# Designing a minibinder for NAD(P)H-dependent oxidoreductase subunit E

The target is NAD(P)H-dependent oxidoreductase subunit E from Alphaproteobacteria, possibly a single domain of it.

Target sequence: MEAFIESWTARHGATRDQLLPLLHAVQKEAGYIDDAQVPLIAQALNLTRADVHGVITFYHDFRRVPPGRHIVKLCRAESCQSRGGAAVEHKAAQILGVAMGETRSDGQLSLEPVYCLGLCAIGPNALVDGRPVAGIDAKVLERIAAEMAA

Starting binder sequence: SHYLKKQLKFYDKKLTIIEKQLKITMEEIEITKRLIKISSGKIQKYYQKKLIKLMLKYNFLDKKYDFYFKKFSEVKVLIKKLAA

Computed backbone of the complex, before any changes:
């Protein structure tokens, strides 16, 4: 991880405006942000550990524990909620076998919130392993569950 | 070392091109989101379809970036090892 952070700052700069991009890159590489990486990130960007920790805890995007093999993010934006997003979230828990914010006990799937996809007029929306899916319903959730059972 | 430095330059060039593509695609995404916000009816649906295509393009480029960044980092570690 230290070599990864050094390579990142070599390409993007070792400045504080790189904190969010670097945190996203670290999470994509390792799956989560290990507490052990916080001092390395802080040192690389000339920030305090408190600065880095504060950003990690403020934003919804960051994990501090390992995720499941697959990640389904459901839109929780207020406009999606008013279009039946809460009902979809409940059905997702039943069909996928995992509650919002949790990782299924077999380690295969994490269900997470996402905000501001910009697709709210189509209905509830999601990201499935980073791929956008519009108009999530029970049929689409069952297809996702079947794809991830393999 | 000369061979490894050539590899590093190759991956650096690939990453630079992809970084520009990611930036342009993200700018298009943000513009399209604003157009969705201020439009309605068939025009809004047009921009929503465009947004989905742009997000898929971004995801593809992002995965391509990760591939080359991993290669760049591996070569950089090897160069450091040989210099030590």
């Amino acid at each position: 991880m230290e070599a990864f952070i050094e390579s990142w700052t070599a390409r993007h700069g070792a400045t504080r405006d790189q904190l969010l991009p670097l945190l996203h890159a670290v999470q994509k590489e390792a799956g989560y942000i290990d507490d052990a990486q916080v001092p390395l990130i802080a040192q690389a960007l000339n920030l305090t550990r408190a600065d880095v920790h504060g950003v990690i805890t403020f934003y919804h995007d960051f994990r501090r524990v390992p995720p499941g093999r697959h990640i389904v993010k459901l839109c929780r934006a207020e406009s999606c909620q008013s279009r039946g997003g809460a009902a979809v979230e409940h059905k997702a828990a039943q069909i996928l076998g995992v509650a919002m914010g949790e990782t299924r006990s077999d380690g295969q799937l994490s269900l997470e919130p996402v905000y501001c996809l910009g697709l709210c007029a189509i209905g509830p929306n999601a990201l499935v392993d980073g791929r956008p899916v519009a108009g999530i319903d029970a049929k689409v959730l069952e297809r996702i569950a079947a794809e991830m059972a393999a | 070392s000369h061979y490894l430095k050539k590899q590093l330059k190759f991956y650096d060039k690939k990453l630079t091109i992809i970084e520009k593509q990611l930036k342009i695609t993200m700018e298009e995404i943000e513009i399209t989101k604003r157009l969705i916000k201020i439009s309605s009816g068939k025009i809004q649906k047009y921009y929503q379809k465009k947004l989905i295509k742009l997000m898929l393009k971004y995801n593809f480029l992002d995965k391509k970036y990760d591939f080359y960044f991993k290669k760049f980092s591996e070569v950089k570690v090897l160069i450091k090892k040989l210099a030590a």

All structures and binding outcomes here are computed predictions, not measurements.

## The binder's second helix

Problem: How does the binder fare with glutamine in place of Ile52 and aspartate in place of Asn59?

Solution: It is predicted to bind worse than the template, the best design so far, which here is the starting sequence. Both replacements make the second helix more polar, but neither design has a reliably modelled position on the target, so contacts offer no explanation.

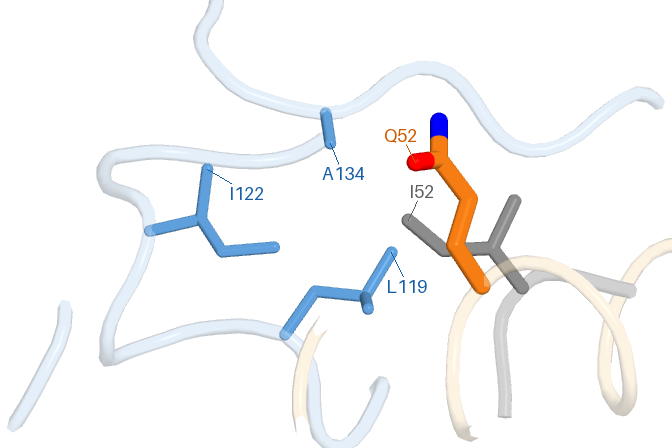
Glutamine (orange) in place of the binder's Ile52 (gray), with the target's Leu119, Ile122 and Ala134 (blue). Each close-up shows one of several predicted models, with close polar atoms joined by dashes; the text follows the consensus of the predictions, so the two can differ.

Problem: What follows from asparagine in place of the binder's Asp66 and phenylalanine in place of Lys80?

Solution: Predicted binding is weaker. The mutant gives up a negative and a positive charge, but its placement is uncertain and their effects cannot be separated.

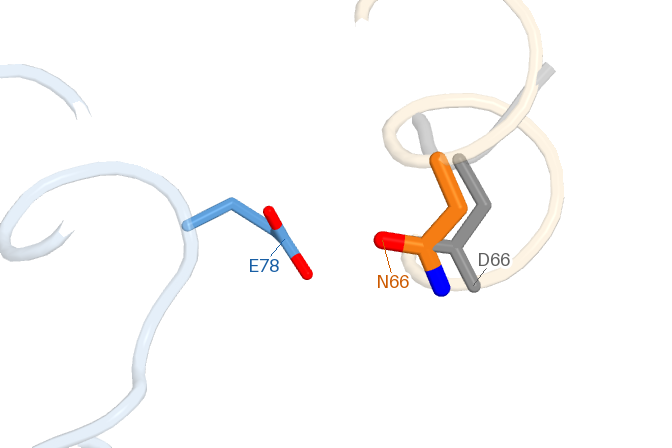
Asparagine in place of Asp66, with the old binder overlaid on the new pose and the target's Glu78.

Problem: What does phenylalanine in place of the binder's Tyr65 do?

Solution: This mutant is predicted to bind worse. The ring loses only its hydroxyl group, and without a dependable model of the complex, no particular hydrogen bond can be blamed.

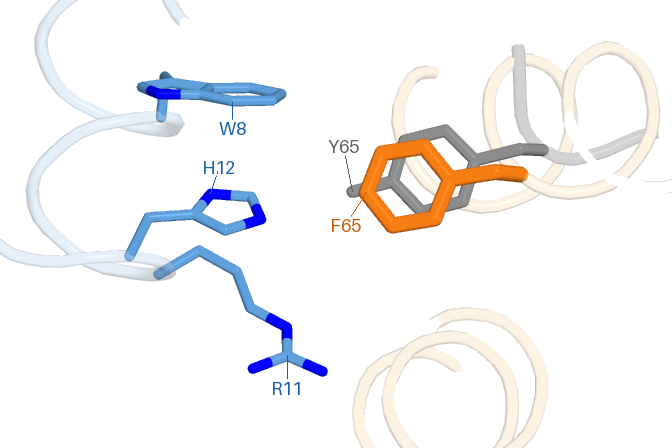
Phenylalanine in place of Tyr65, with the target's Trp8, Arg11 and His12.

Problem: What happens with phenylalanine in place of the binder's Met55 and tyrosine in place of Phe72?

Solution: Predicted binding is weaker than the template's. A flexible side chain becomes a rigid ring and an existing ring gains a hydroxyl, but what either touches is unresolved.

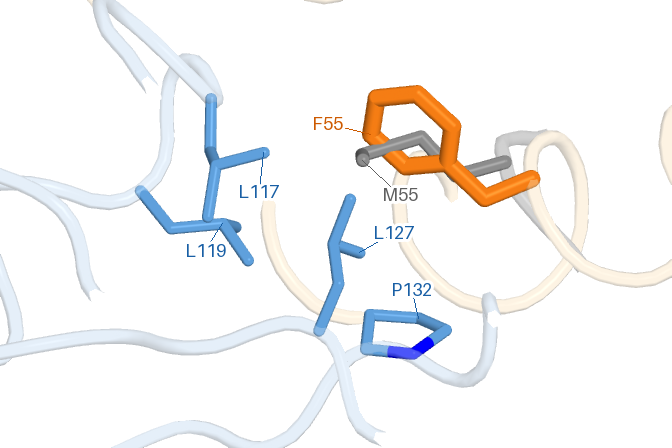
Phenylalanine in place of Met55, with the target's Leu117, Leu119, Leu127 and Pro132.

## Sites across both binder helices

Problem: What is the effect of aspartate in place of Lys33, in the binder's first helix, and glutamate in place of Gln48, in its second?

Solution: The mutant is predicted to bind worse. Both replacements shift the binder toward negative charge, though its position is too uncertain to identify any repulsion.

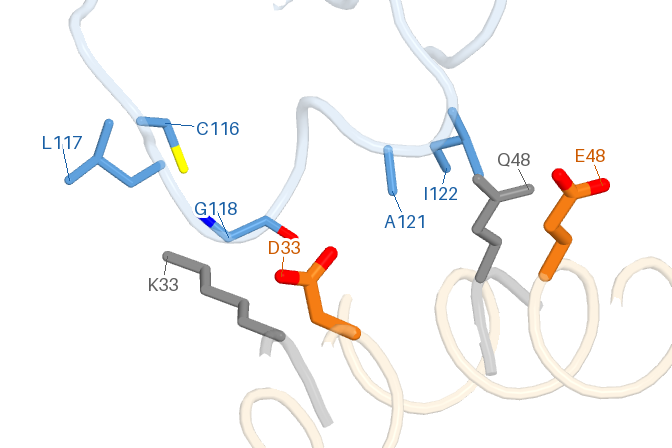
Aspartate in place of Lys33 and glutamate in place of Gln48, with the target's Cys116, Leu117, Gly118, Ala121 and Ile122.

Problem: How does the binder respond to proline in place of Asp12 and leucine in place of Met55?

Solution: Predicted binding is weaker. Proline lacks the backbone hydrogen that helices rely on and may disturb the first helix. Leucine could also be responsible, and there are no trustworthy contacts to decide between them.

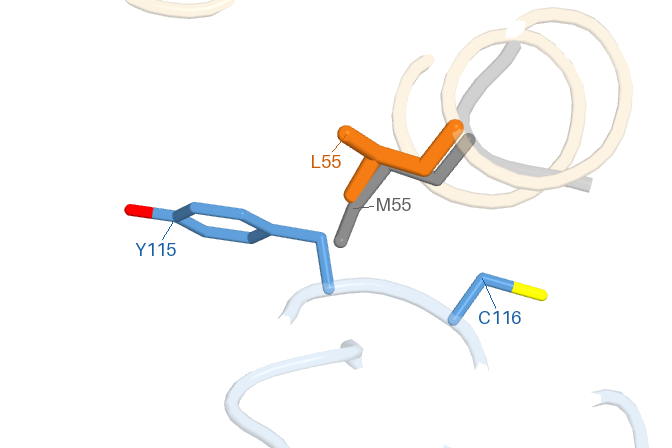
Leucine in place of Met55, with the old binder overlaid on the new pose and the target's Tyr115 and Cys116.

Problem: What comes of aspartate in place of the binder's Asn59 and serine in place of Lys76?

Solution: Predicted binding is about the same, so the template stays, still without a clear placement. Asp59 also appeared in the first mutant, which casts suspicion on Gln52 there, although Ser76 could be masking a cost here.

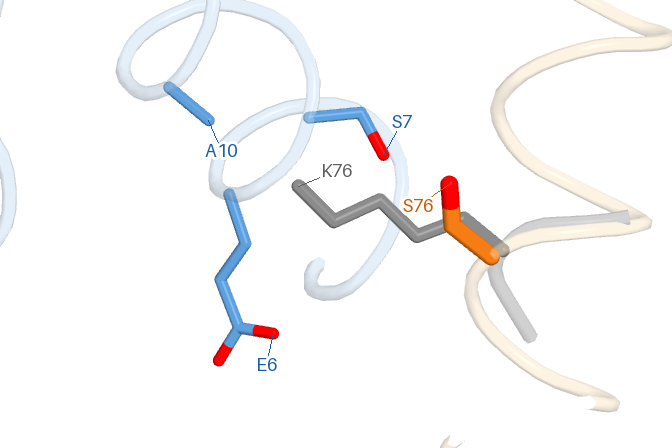
Serine in place of Lys76, with the target's Glu6, Ser7 and Ala10.

Problem: What results from phenylalanine in place of the binder's Lys33 and serine in place of Phe72?

Solution: The binder is predicted to bind worse. Its first helix gains an aromatic ring while its second loses one, but the modelled complex is too doubtful to show which matters.

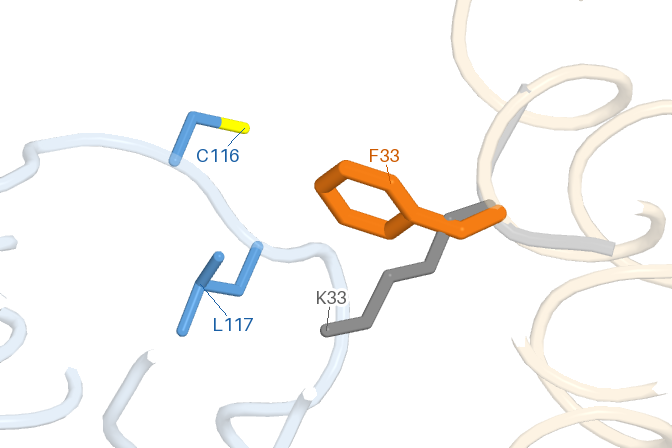
Phenylalanine in place of Lys33, with the old binder overlaid on the new pose and the target's Cys116 and Leu117.

Problem: How do leucine in place of the binder's Ile52 and tyrosine in place of Lys76 affect it?

Solution: Predicted binding is stronger, and this mutant becomes the template. The binder now has a well-defined position. Leu52 rests against the target's Leu119 and Pro132, a nonpolar patch that plausibly suits leucine better than the glutamine tried earlier. Tyr76 lies along the target's helix at Glu6, Ser7 and Ala10, offering a broad surface that serine could not. Either replacement, or both, may account for the gain.

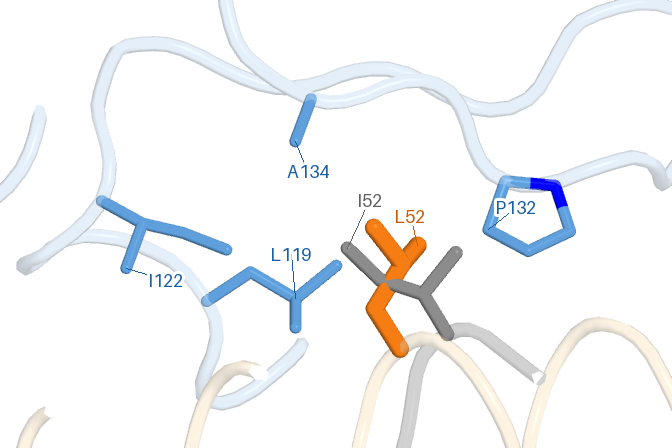
Leucine in place of Ile52, with the target's Leu119, Ile122, Pro132 and Ala134.

Problem: What happens with tyrosine in place of the binder's Lys33 and leucine in place of Phe69?

Solution: This mutant is predicted to bind worse than the new template. Lys33 only brushed the target's Cys116 and Leu117, whereas Tyr33 settles against Gly118. Phe69 covered the target's Phe4, Ser7, Trp8 and Arg11, but leucine reaches only Phe4 and Trp8. That shrinking contact is a plausible cause, though Tyr33 may share the blame.

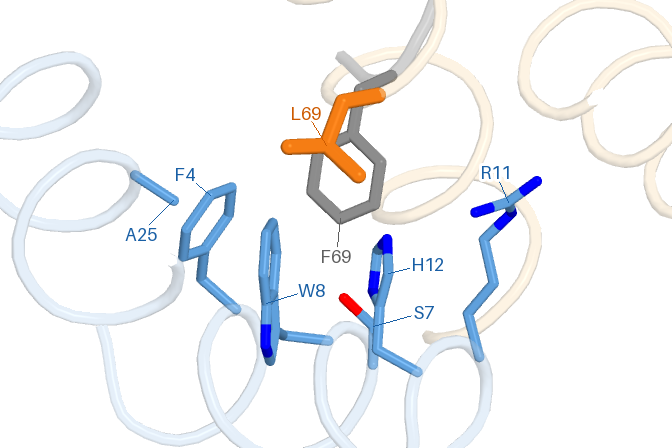
Leucine in place of Phe69, with the target's Phe4, Ser7, Trp8, Arg11, His12 and Ala25.

## Around the target's Arg11, Lys28 and loops

Problem: What do glutamine in place of the binder's Glu19 and glutamate in place of Asp66 do?

Solution: Predicted binding hardly changes, and the template is kept. Glu19's salt bridge to the target's Arg11 becomes a hydrogen bond from neutral glutamine. Asp66 lay against the target's Lys28 and formed a salt bridge with it, while the longer glutamate just grazes it. Elsewhere, the binder's Tyr65 gains a hydrogen bond to Arg11 and its Phe69 meets the target's His12. These gains may offset the losses, or the salt bridges may contribute little.

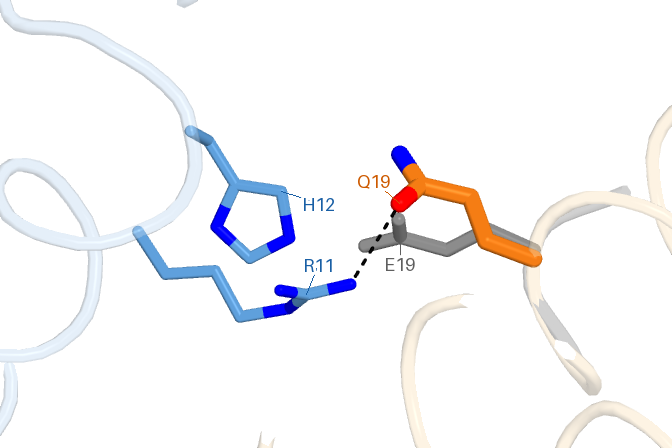
Glutamine in place of Glu19, with the target's Arg11 and His12.

Problem: What is the effect of threonine in place of Ile36, in the binder's first helix?

Solution: The mutant is predicted to bind about as well as the template and is not carried forward. Both side chains only skim the target's Gly118, so a smaller, more polar one probably has little to lose. The binder's Gln48 gains contact with the target's Leu119 and a hydrogen bond to the Ala121 backbone, with no evident net benefit.

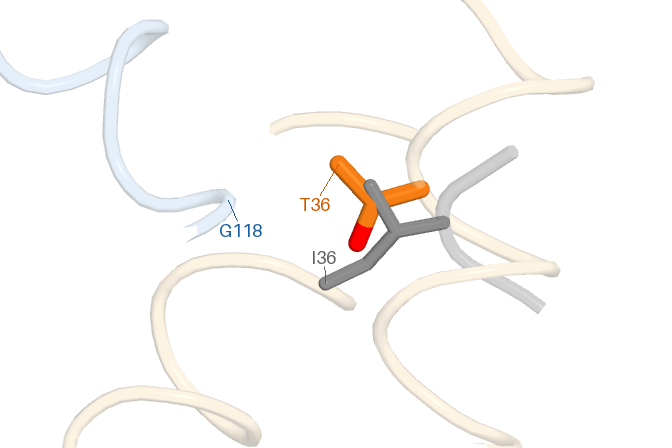
Threonine in place of Ile36, with the target's Gly118.

Problem: How does the binder fare with alanine in place of Asn59?

Solution: Predicted binding is essentially unchanged, so the template stands. Asparagine leaned on the target's Arg131, while alanine makes only glancing contact with Gly130 and Pro132. The asparagine's amide group appears to add little here.

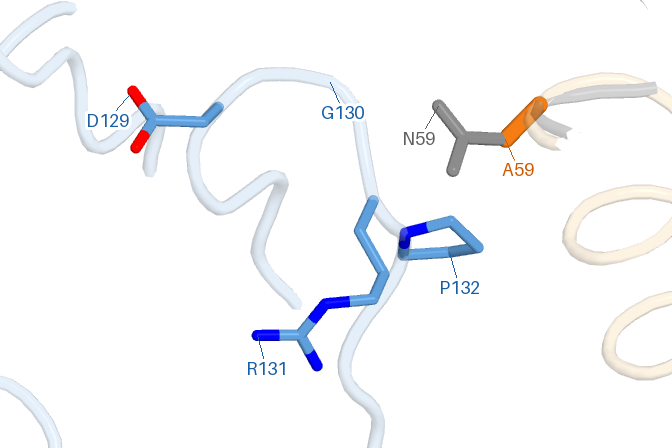
Alanine in place of Asn59, with the target's Asp129, Gly130, Arg131 and Pro132.

## The target's helical face and neighboring strand

Problem: What follows from phenylalanine in place of the binder's Asp66?

Solution: Predicted binding is far stronger, and the mutant becomes the template. The salt bridge to the target's Lys28 is lost, but the ring nestles against Phe4, Ala25 and Lys28. Lysine's long hydrocarbon stem can help such neighbors form a nonpolar surface, which aspartate, asparagine and glutamate are poorly suited to cover. Burying that surface probably outweighs the charge pair. The binder also gains a hydrogen bond from Tyr65 to the target's Arg11, contact from Phe69 to His12, and a salt bridge from Lys70 to Glu29.

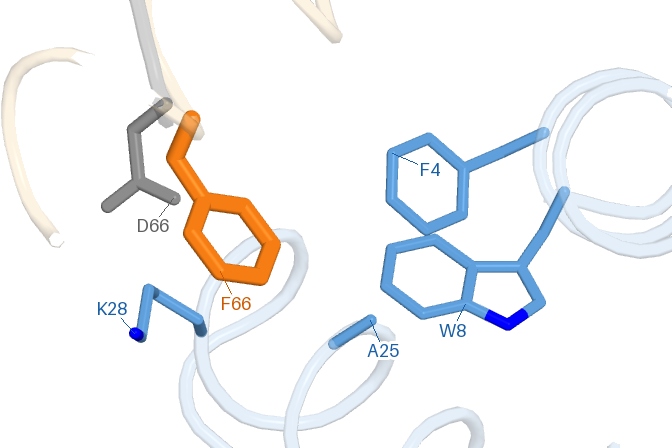
Phenylalanine in place of Asp66, with the target's Phe4, Trp8, Ala25 and Lys28.

Problem: What does leucine in place of the binder's Phe69 do on its own?

Solution: The mutant is predicted to bind worse. Leucine keeps the target's Phe4 and Trp8 but loses Ser7 and His12, and the binder's Tyr65 no longer hydrogen-bonds to the target's Arg11. A new contact between the binder's Phe72 and Ser7 does not make up for this. With the replacement isolated, it seems this site needs the breadth of a flat ring as well as nonpolar character.

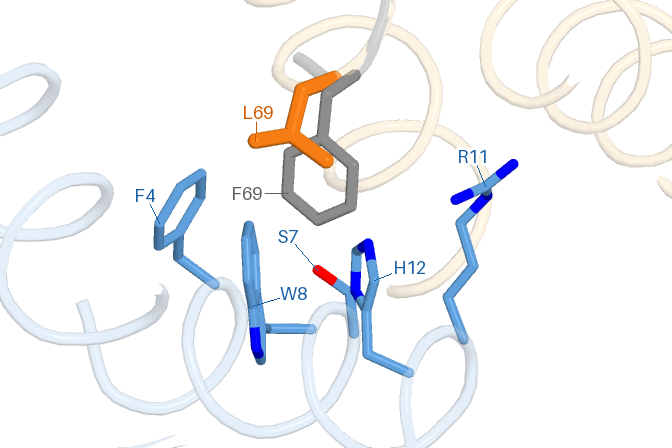
Leucine in place of Phe69, with the target's Phe4, Ser7, Trp8, Arg11 and His12.

Problem: What does phenylalanine in place of the binder's Tyr65 do in the present template?

Solution: Predicted binding stays about level, and tyrosine is retained. The ring still sits against the target's Trp8, but the hydrogen bonds to Arg11 and His12 disappear. The binder's Phe69 also loses His12, while its Asn59 gains contact with the target's Arg131. The hydroxyl seems dispensable here, yet removing it weakened predicted binding in the starting design, so its value may depend on the surrounding sequence.

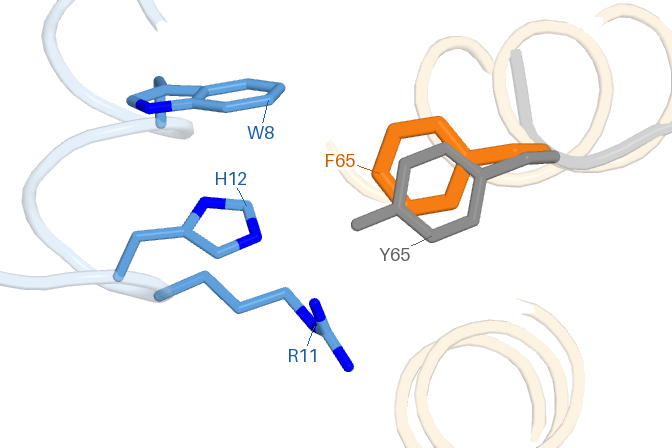
Phenylalanine in place of Tyr65, with the target's Trp8, Arg11 and His12.

Problem: What comes of tryptophan in place of the binder's Asn59 and histidine in place of Ser73?

Solution: This mutant is predicted to bind better and becomes the template. Asn59 was only lightly in touch with the target's Gly130, Arg131 and Pro132, whereas tryptophan spreads across them, covering surface beyond the reach of alanine or aspartate. His73 preserves serine's hydrogen bond to the target's Ser7 and adds close contact with Ala3, Phe4 and Ser7. Both rings plausibly help, but neither was tried alone.

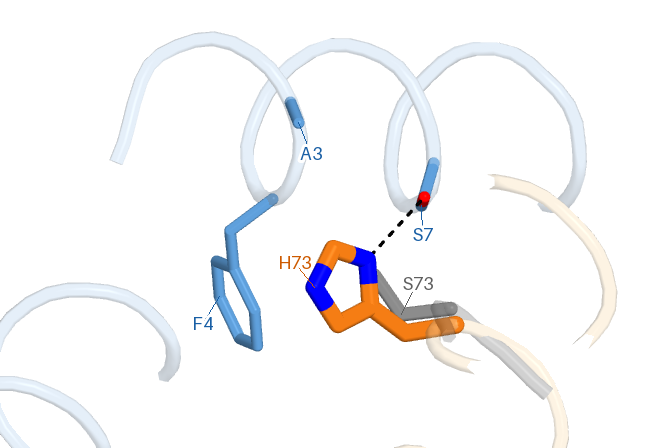
Histidine in place of Ser73, with the target's Ala3, Phe4 and Ser7.

## The whole interface

That last template is the best design overall. It carries the replacements Leu52, Trp59, Phe66, His73 and Tyr76, has a confidently modelled interface, and is predicted to bind far better than the starting design.

Final binder sequence: SHYLKKQLKFYDKKLTIIEKQLKITMEEIEITKRLIKISSGKIQKYYQKKLLKLMLKYWFLDKKYFFYFKKFHEVYVLIKKLAA

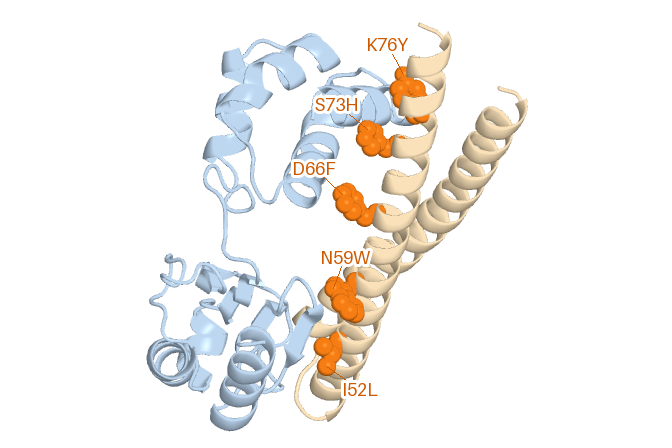
The final complex, with the target pale blue, the binder pale orange and side chains that differ from the start as orange spheres.

The predictions favor a long binder helix that covers two target patches. On the helical patch around the target's Phe4 and Trp8, they favor aromatic side chains, most clearly the binder's Phe66 and Phe69, each supported by a single replacement. The binder's Tyr65, Phe72, His73 and Tyr76 extend this surface, with the tyrosines and histidine also supplying hydrogen bonds. On the patch around the target's Leu119 and Pro132, they favor nonpolar residues: the binder's Leu51, Leu52, Met55 and Leu56, beside a large ring at position 59. The evidence for Leu52, Trp59, His73 and Tyr76 comes from paired replacements.

Polar contacts complete the modelled interface. The binder's Asp12, Thr16 and Glu19 gather around the target's Arg11, and its Gln48 hydrogen-bonds to the backbone of Gly118 and Ala121. The binder's Asp62, Lys70 and Lys80 form salt bridges with the target's Lys28, Glu29 and Glu6, respectively, though none was tested alone.

The predictions argue against shrinking the binder's Phe69 to leucine, or keeping an acid at position 66 merely for its salt bridge. More tentatively, since other replacements accompanied them, they discourage glutamine at position 52, proline at position 12, and changes to Lys33, Met55 or Phe72. Above all, this target appears to favor broad, close coverage of its nonpolar surface, with complementary charges around it.